Engineer: What is the starting design, and how does it sit? It is an antibody Fv against a polyketide cyclase from Micromonosporaceae.

Target: MTTAFIPAFTTSAIVERPAPEVWARLTDWPAAPAWMPGVDSVRVEGERLTFRARGRERTGRVEVVEPGRTVVLHSAQGGVSAAYTYTCEPDGDRTRVALTADCRAGGVWRPFGGLLRAAIRRADGGQLAAFKQVVEAG

Starting Fv: VH: QVQLVQSGAEVKKPGASVKVSCKASGYTFTDYYMHWVRQAPGQRLEWMGDIDDDSDDTGYNQKFKGRVTITRDTSASTAYMELSSLRSEDTAVYYCARNSDDAIDSWGQGTLVTVSS VL: DIVMTQSPLSLPVTPGEPASISCRSRQSLVYAGGLTILAWYLQKPGQSPQLLIYKVSDRASGVPDRFSGSGSGTDFTLKISRVEAEDVGVYYCFQVLEYTATFGGGTKLEIK

Predicted structure:
């Protein structure tokens, strides 16, 4: 009866910077458009984020599961829910960053879950590679 | 070859119920959703609801809530739509339609339901 | 619910000439990941609807290449490069967004 969250993608990258620096850059959400393709701006109000992309605004919610280690970005729009889980794991003076994007299609979207997962993967599957480049450049 | 064959035309009185069947062949019935769509004479197509033929999870257009029930029998590869408390404005052709991975791509031949006193 | 407005309501066309049918929404139909569920159907006289175009511009199997779909956001178009007699019927756009799926009001294509 209840639809489950199903992975759209999982990626990881080694960032050549110490974990505290990587975490600070990752959670600096107003700077996220530099590594989130298609996002023009991000505004932060407590745990709420407002994204502007392609002429539309969307809201999300940030949940810090473990400071310095794990943060989840939640979004919901109509019958679709998504959760982006980022983890930072220290590796000496480098950091292993992982991203899992999960989604749940409900309501009238239920027949289109495969299309939805593919679209999310195409839009966001390159985020960590872009993040690595941005962080390591400066 | 995907085929959706619906039960025959029905004439009903106001207040009655009608149950339309849709027998599927040419594909694995439980792999896809089934939709029900109606069309009153001279009017646009109107989505009524859908069912996951695997899990029997359903979704309904709020316009019909409380009056429409969508079910299926996987052993018979058959979906059903039942509309209760019929009114004259329910006179329409009722279609079943399969949702592929990408779109609603196959339609039954339609079942005329006429509601008259 | 999202209202889909089609124009024109009736479209008389001389065989061999192009036709263009518009479908418009008040809200953008672009959803998560850039996904847009927008389809076009043809209902020929006395027949069930048949799929022509899905995902805005993808042609369904067996549909002639004279049919094309385009558009984004709130405005979508179905074009027929050269109308043939077999193209007569009513054309409907169809969308999925939020909590319901809706059809446009239809455009009746007729041969002059």

Analyst: Every structure here is a computer model, and each mutation's effect is inferred from the predicted interface, with nothing measured. H: and L: mark the heavy and light chains, each numbered sequentially; unprefixed residues are the target's.

The Fv grips the loop from Val108 to Phe112. H:Asp50 and H:Asp57 form salt bridges with Arg110, while H:Tyr33, H:Trp47, H:Asn99, L:Ile37 and L:Val96 surround the loop's side chains. CDR-L1 also reaches Arg56, the turn around Gly78, and the helix carrying Leu115.

Engineer: What does H:Asn99→Asp do in CDR-H3?

Analyst: That candidate comes out far behind in the prediction. The asparagine rests against Pro111 and Phe112, whereas with aspartate the complex has no reliable placement. The shapes are similar, so burying a charge beside nonpolar rings is the likely cost.

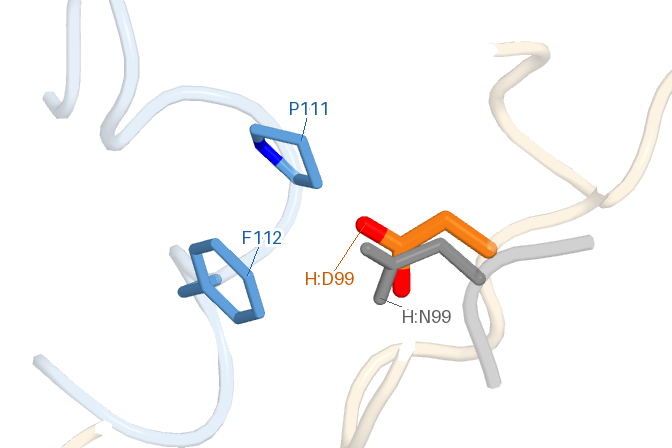
H:Asn99→Asp beside Pro111 and Phe112, with the old side chain gray, the new one orange and target residues blue. Dashes in these pictures mark polar contacts in a single prediction; the text goes by what most predictions agree on, which may be fewer bonds.

Engineer: And L:Tyr99→Asp, in CDR-L3?

Analyst: It draws level with the parent, the best design so far, which stays. Either side chain lies against Gly78, so the ring seems dispensable in this pose. L:Glu98 gains a backbone hydrogen bond with Trp109, while L:Val30 loses one with Arg56.

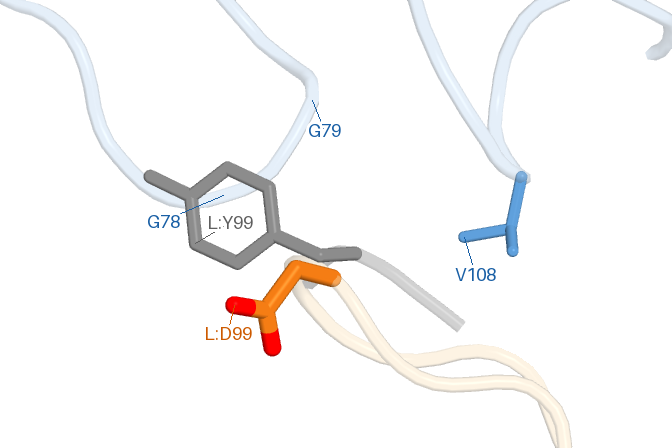
L:Tyr99→Asp near Gly78, Gly79 and Val108, with the old binder laid onto the new pose.

Engineer: How does L:Lys55→Ile fare in CDR-L2?

Analyst: The prediction is essentially unchanged, and lysine stays. Both residues touch Leu115, so lysine's hydrocarbon stem may already supply what isoleucine offers.

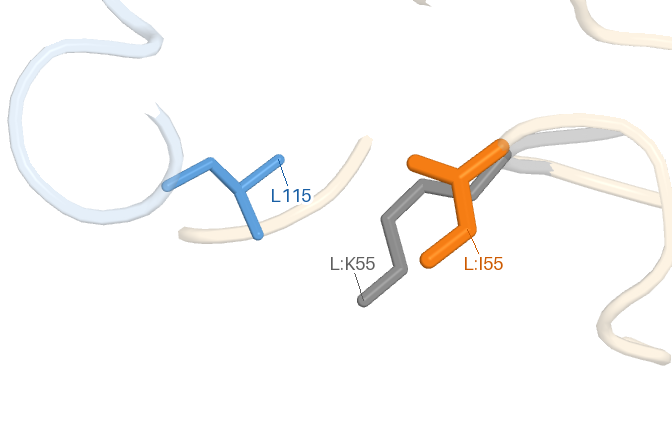
L:Lys55→Ile next to Leu115.

Engineer: What about H:Tyr33→Leu in CDR-H1 with L:Ile37→Glu in CDR-L1?

Analyst: The pair falls far behind. The tyrosine covers Arg110 and Pro111, and the isoleucine meets Trp109 and Phe112; without them, no dependable binding arrangement emerges. Losing a broad ring or putting a charge against aromatics could each be responsible.

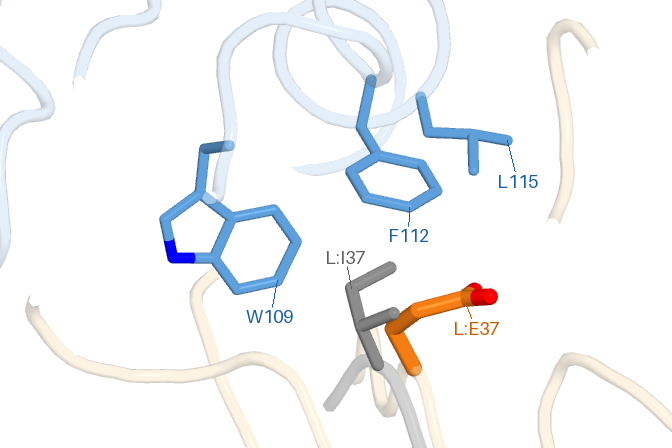
L:Ile37→Glu with Trp109, Phe112 and Leu115.

Engineer: Does H:Ala103→Pro in CDR-H3 make a difference?

Analyst: It comes out behind the parent. Alanine only grazes Phe112, and proline makes no lasting contact. H:Asp102 gains Leu115 while L:Tyr31 stops leaning on Gln77. Those shifts explain little, though proline may constrain the loop awkwardly.

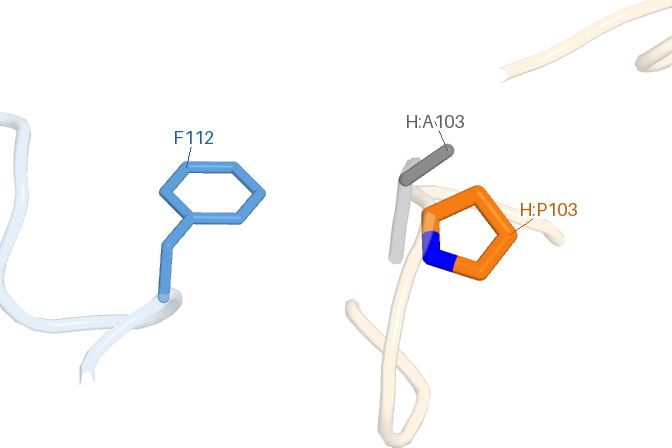
H:Ala103→Pro near Phe112.

Engineer: Take H:Gly59→Gln in CDR-H2 with L:Val96→Thr in CDR-L3.

Analyst: This candidate also trails. Glutamine reaches Gly107 and Val108, where glycine merely brushes Arg110. Threonine keeps valine's contacts with Val108 and Phe112 but loses Trp109. A hydroxyl may suit that oily patch poorly, although the two effects cannot be separated.

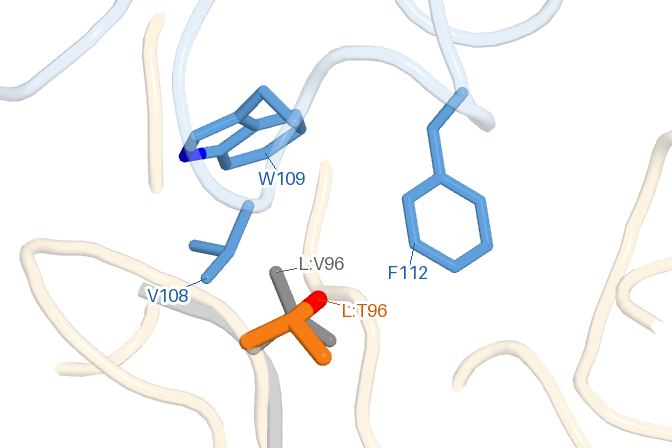
L:Val96→Thr among Val108, Trp109 and Phe112.

Engineer: What happens with L:Ala32→Ile in CDR-L1?

Analyst: It comes out ahead in the prediction and becomes the parent. Alanine hardly reaches Leu116 and Ala119, while isoleucine settles against Ile120 and Ala123. The larger hydrophobic side chain probably fills unused space along the helix.

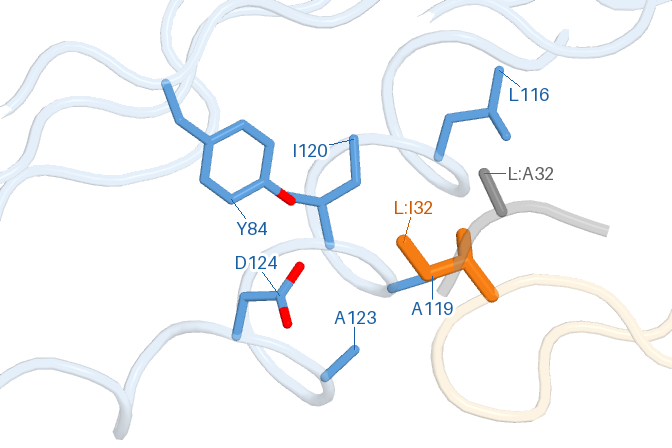
L:Ala32→Ile beside Leu116, Ala119, Ile120 and Ala123.

Engineer: And H:Ser55→Thr, in CDR-H2?

Analyst: It ties, so serine remains. Serine skims Thr2 and threonine holds no persistent contact, which suggests a peripheral position.

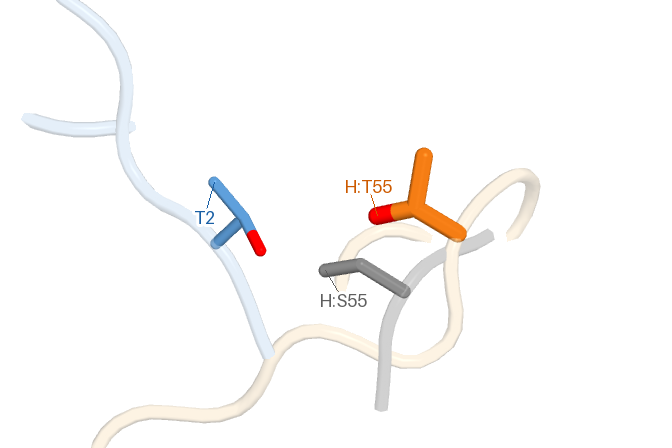
H:Ser55→Thr near Thr2.

Engineer: How about H:Asn99→His together with L:Glu98→Asp in CDR-L3?

Analyst: They move ahead, and both are carried forward. Histidine keeps the Pro111 and Phe112 contacts, offering a flat ring that can remain uncharged. The shorter acid retains Gly78 and the backbone hydrogen bond with Trp109, and adds a salt bridge to Arg56 and a main-chain hydrogen bond with Gly79. L:Tyr31 also gains a hydrogen bond to Trp109. Either mutation, or both, could account for the gain.

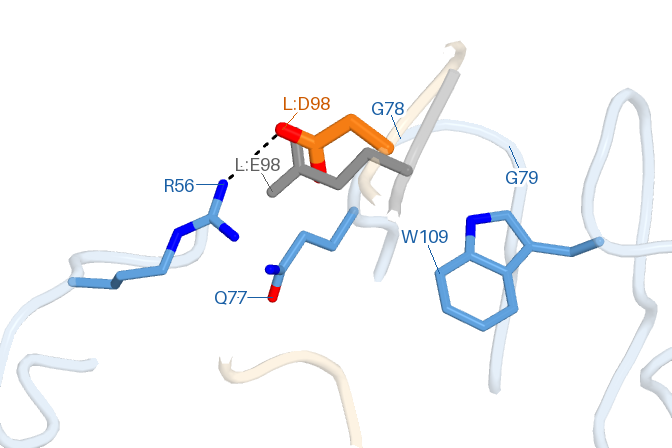
L:Glu98→Asp with Arg56, Gly78, Gly79 and Trp109.

Engineer: What comes of H:Ala103→Asp with L:Tyr31→Ala in CDR-L1?

Analyst: They finish about even with the parent, and neither is kept. H:103 stays clear of the target. The tyrosine hydrogen-bonds to Trp109 and the Gln77 backbone and touches Val80 and Leu116, while alanine keeps only a contact with Trp109. Unless the aspartate compensates, that well-connected ring contributes less than it appears to.

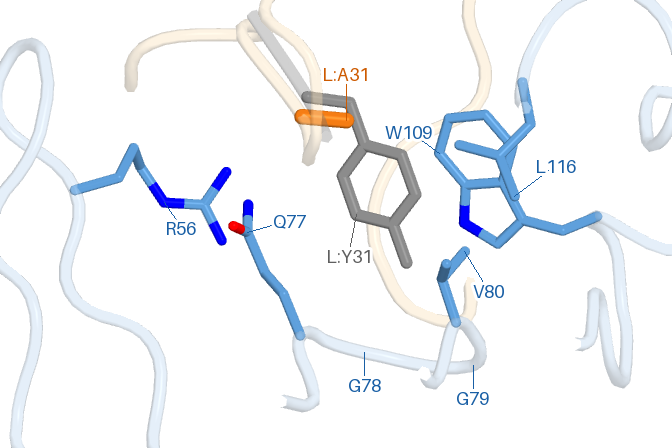
L:Tyr31→Ala near Gln77, Val80, Trp109 and Leu116.

Engineer: And L:Tyr31→Ala with L:Leu97→Tyr in CDR-L3?

Analyst: That combination comes out ahead and is the new parent. Alanine again touches only Trp109. Where leucine just skirts Arg56 and Trp109, the new tyrosine lies along Gln77 and Gly78, with backbone hydrogen bonds to Gly79 and Trp109. L:Ile32 gains Ser75 and Ala76, while L:Asp98 gives up its salt bridge and glycine contacts. Removing one ring may make room for the other, but L:Leu97→Tyr is never tried alone.

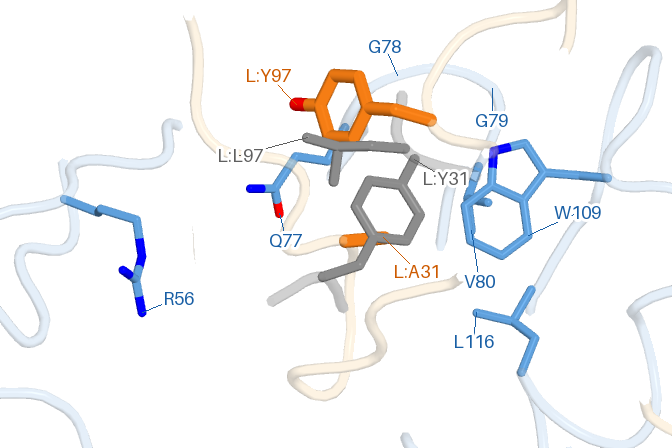
L:Tyr31→Ala and L:Leu97→Tyr around Gln77, Gly78, Gly79 and Trp109.

Engineer: Where do L:Ser28→Thr and L:Leu35→Tyr, both in CDR-L1, land?

Analyst: Far behind the parent. Threonine keeps serine's contact with Arg56 and adds a backbone hydrogen bond. Leucine nestles among Trp109, Leu115, Leu116 and Ala119, but tyrosine loses Trp109 and Leu116. CDR-L3 also loses contacts with Gly79, Gly106 and Trp109, despite new hydrogen bonds elsewhere. An oversized ring is a plausible cause, though threonine may share the blame.

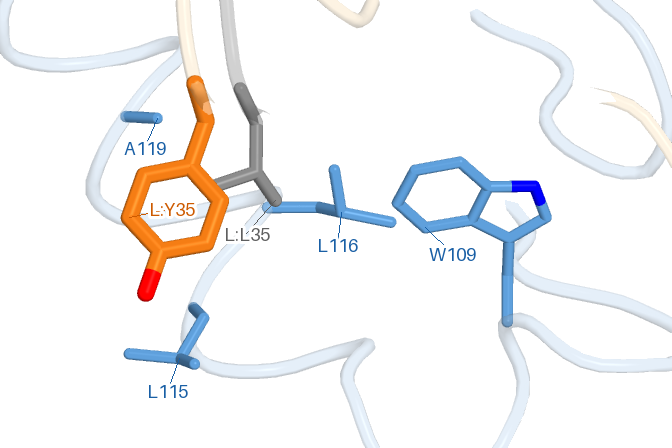
L:Leu35→Tyr with Trp109, Leu115, Leu116 and Ala119.

Engineer: What about H:Asp101→Asn in CDR-H3 with L:Tyr99→Trp?

Analyst: The prediction puts them behind. H:101 stays at the fringe of Pro111 and Leu115 either way. In this parent, L:Tyr99 touches Gly79, Gly106 and Gly107 and makes a main-chain hydrogen bond with Val108. Tryptophan meets only Gly78 and Gly79, and L:Leu35 loses Trp109. Since the smaller aspartate is tolerated in the starting design, bulk may be the trouble, but the lost heavy-chain charge could matter too.

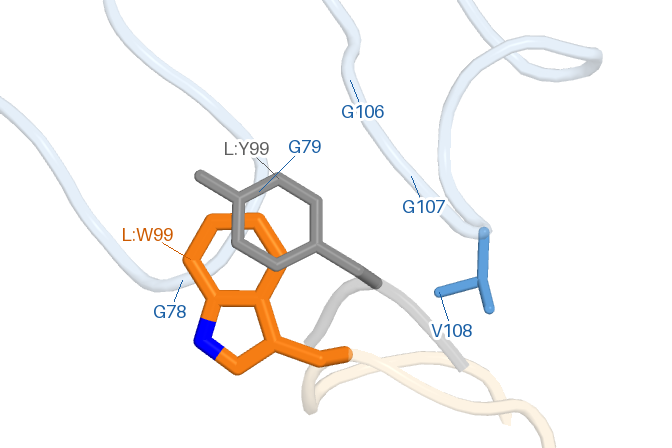
L:Tyr99→Trp near Gly78, Gly79, Gly106, Gly107 and Val108.

Engineer: And H:Gly59→Glu with H:His99→Trp?

Analyst: This candidate ends up behind as well. Glutamate reaches Gly107 in place of glycine's faint contact with Arg110. Tryptophan keeps Pro111 and Phe112 and adds Val108, but loses histidine's hydrogen bond to the Pro111 backbone, and H:Asp102 leaves Leu115. Crowding at either position could explain it.

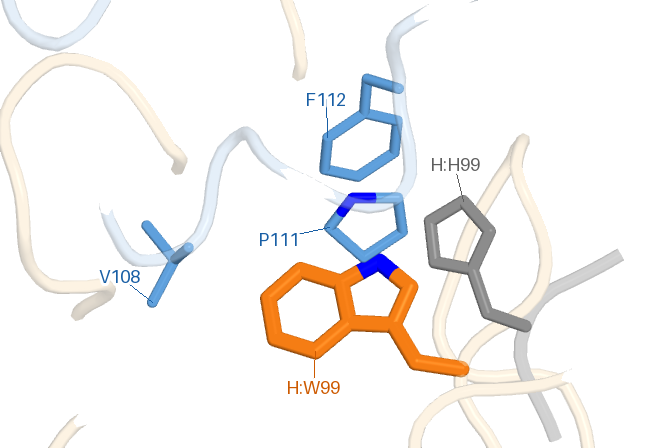
H:His99→Trp with Val108, Pro111 and Phe112.

Engineer: Which design is best overall?

Analyst: The one carrying H:Asn99→His, L:Tyr31→Ala, L:Ala32→Ile, L:Leu97→Tyr and L:Glu98→Asp. It comes out far ahead of the start, with a confidently predicted interface.

Final Fv: VH: QVQLVQSGAEVKKPGASVKVSCKASGYTFTDYYMHWVRQAPGQRLEWMGDIDDDSDDTGYNQKFKGRVTITRDTSASTAYMELSSLRSEDTAVYYCARHSDDAIDSWGQGTLVTVSS VL: DIVMTQSPLSLPVTPGEPASISCRSRQSLVAIGGLTILAWYLQKPGQSPQLLIYKVSDRASGVPDRFSGSGSGTDFTLKISRVEAEDVGVYYCFQVYDYTATFGGGTKLEIK

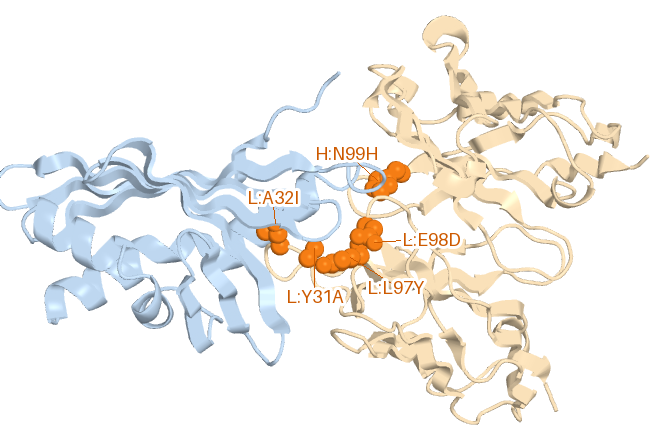
The final complex, with the target pale blue, the binder pale orange and side chains that differ from the start as orange spheres.

Engineer: So what does this target want from a binder?

Analyst: The predictions favor a close, mostly nonpolar fit around Val108 to Phe112. H:Tyr33, H:Trp47, L:Leu35, L:Ile37 and L:Val96 provide it, with the acids H:Asp50 and H:Asp57 facing Arg110 and a modest polar ring at H:99. They also favor isoleucine at L:32, between Ile120 and the strands around Gln77 and Val80, and tyrosine at L:97 paired with alanine at L:31. Backbone hydrogen bonds from L:Tyr97, L:Asp98 and L:Tyr99 fasten CDR-L3 to the target's loops.

They disfavor aspartate at H:99 and proline at H:103. On weaker evidence from paired mutations, they also argue against polar replacements at L:37 or L:96, leucine at H:33, long side chains at H:59, and bulkier rings at L:35, L:99 or H:99.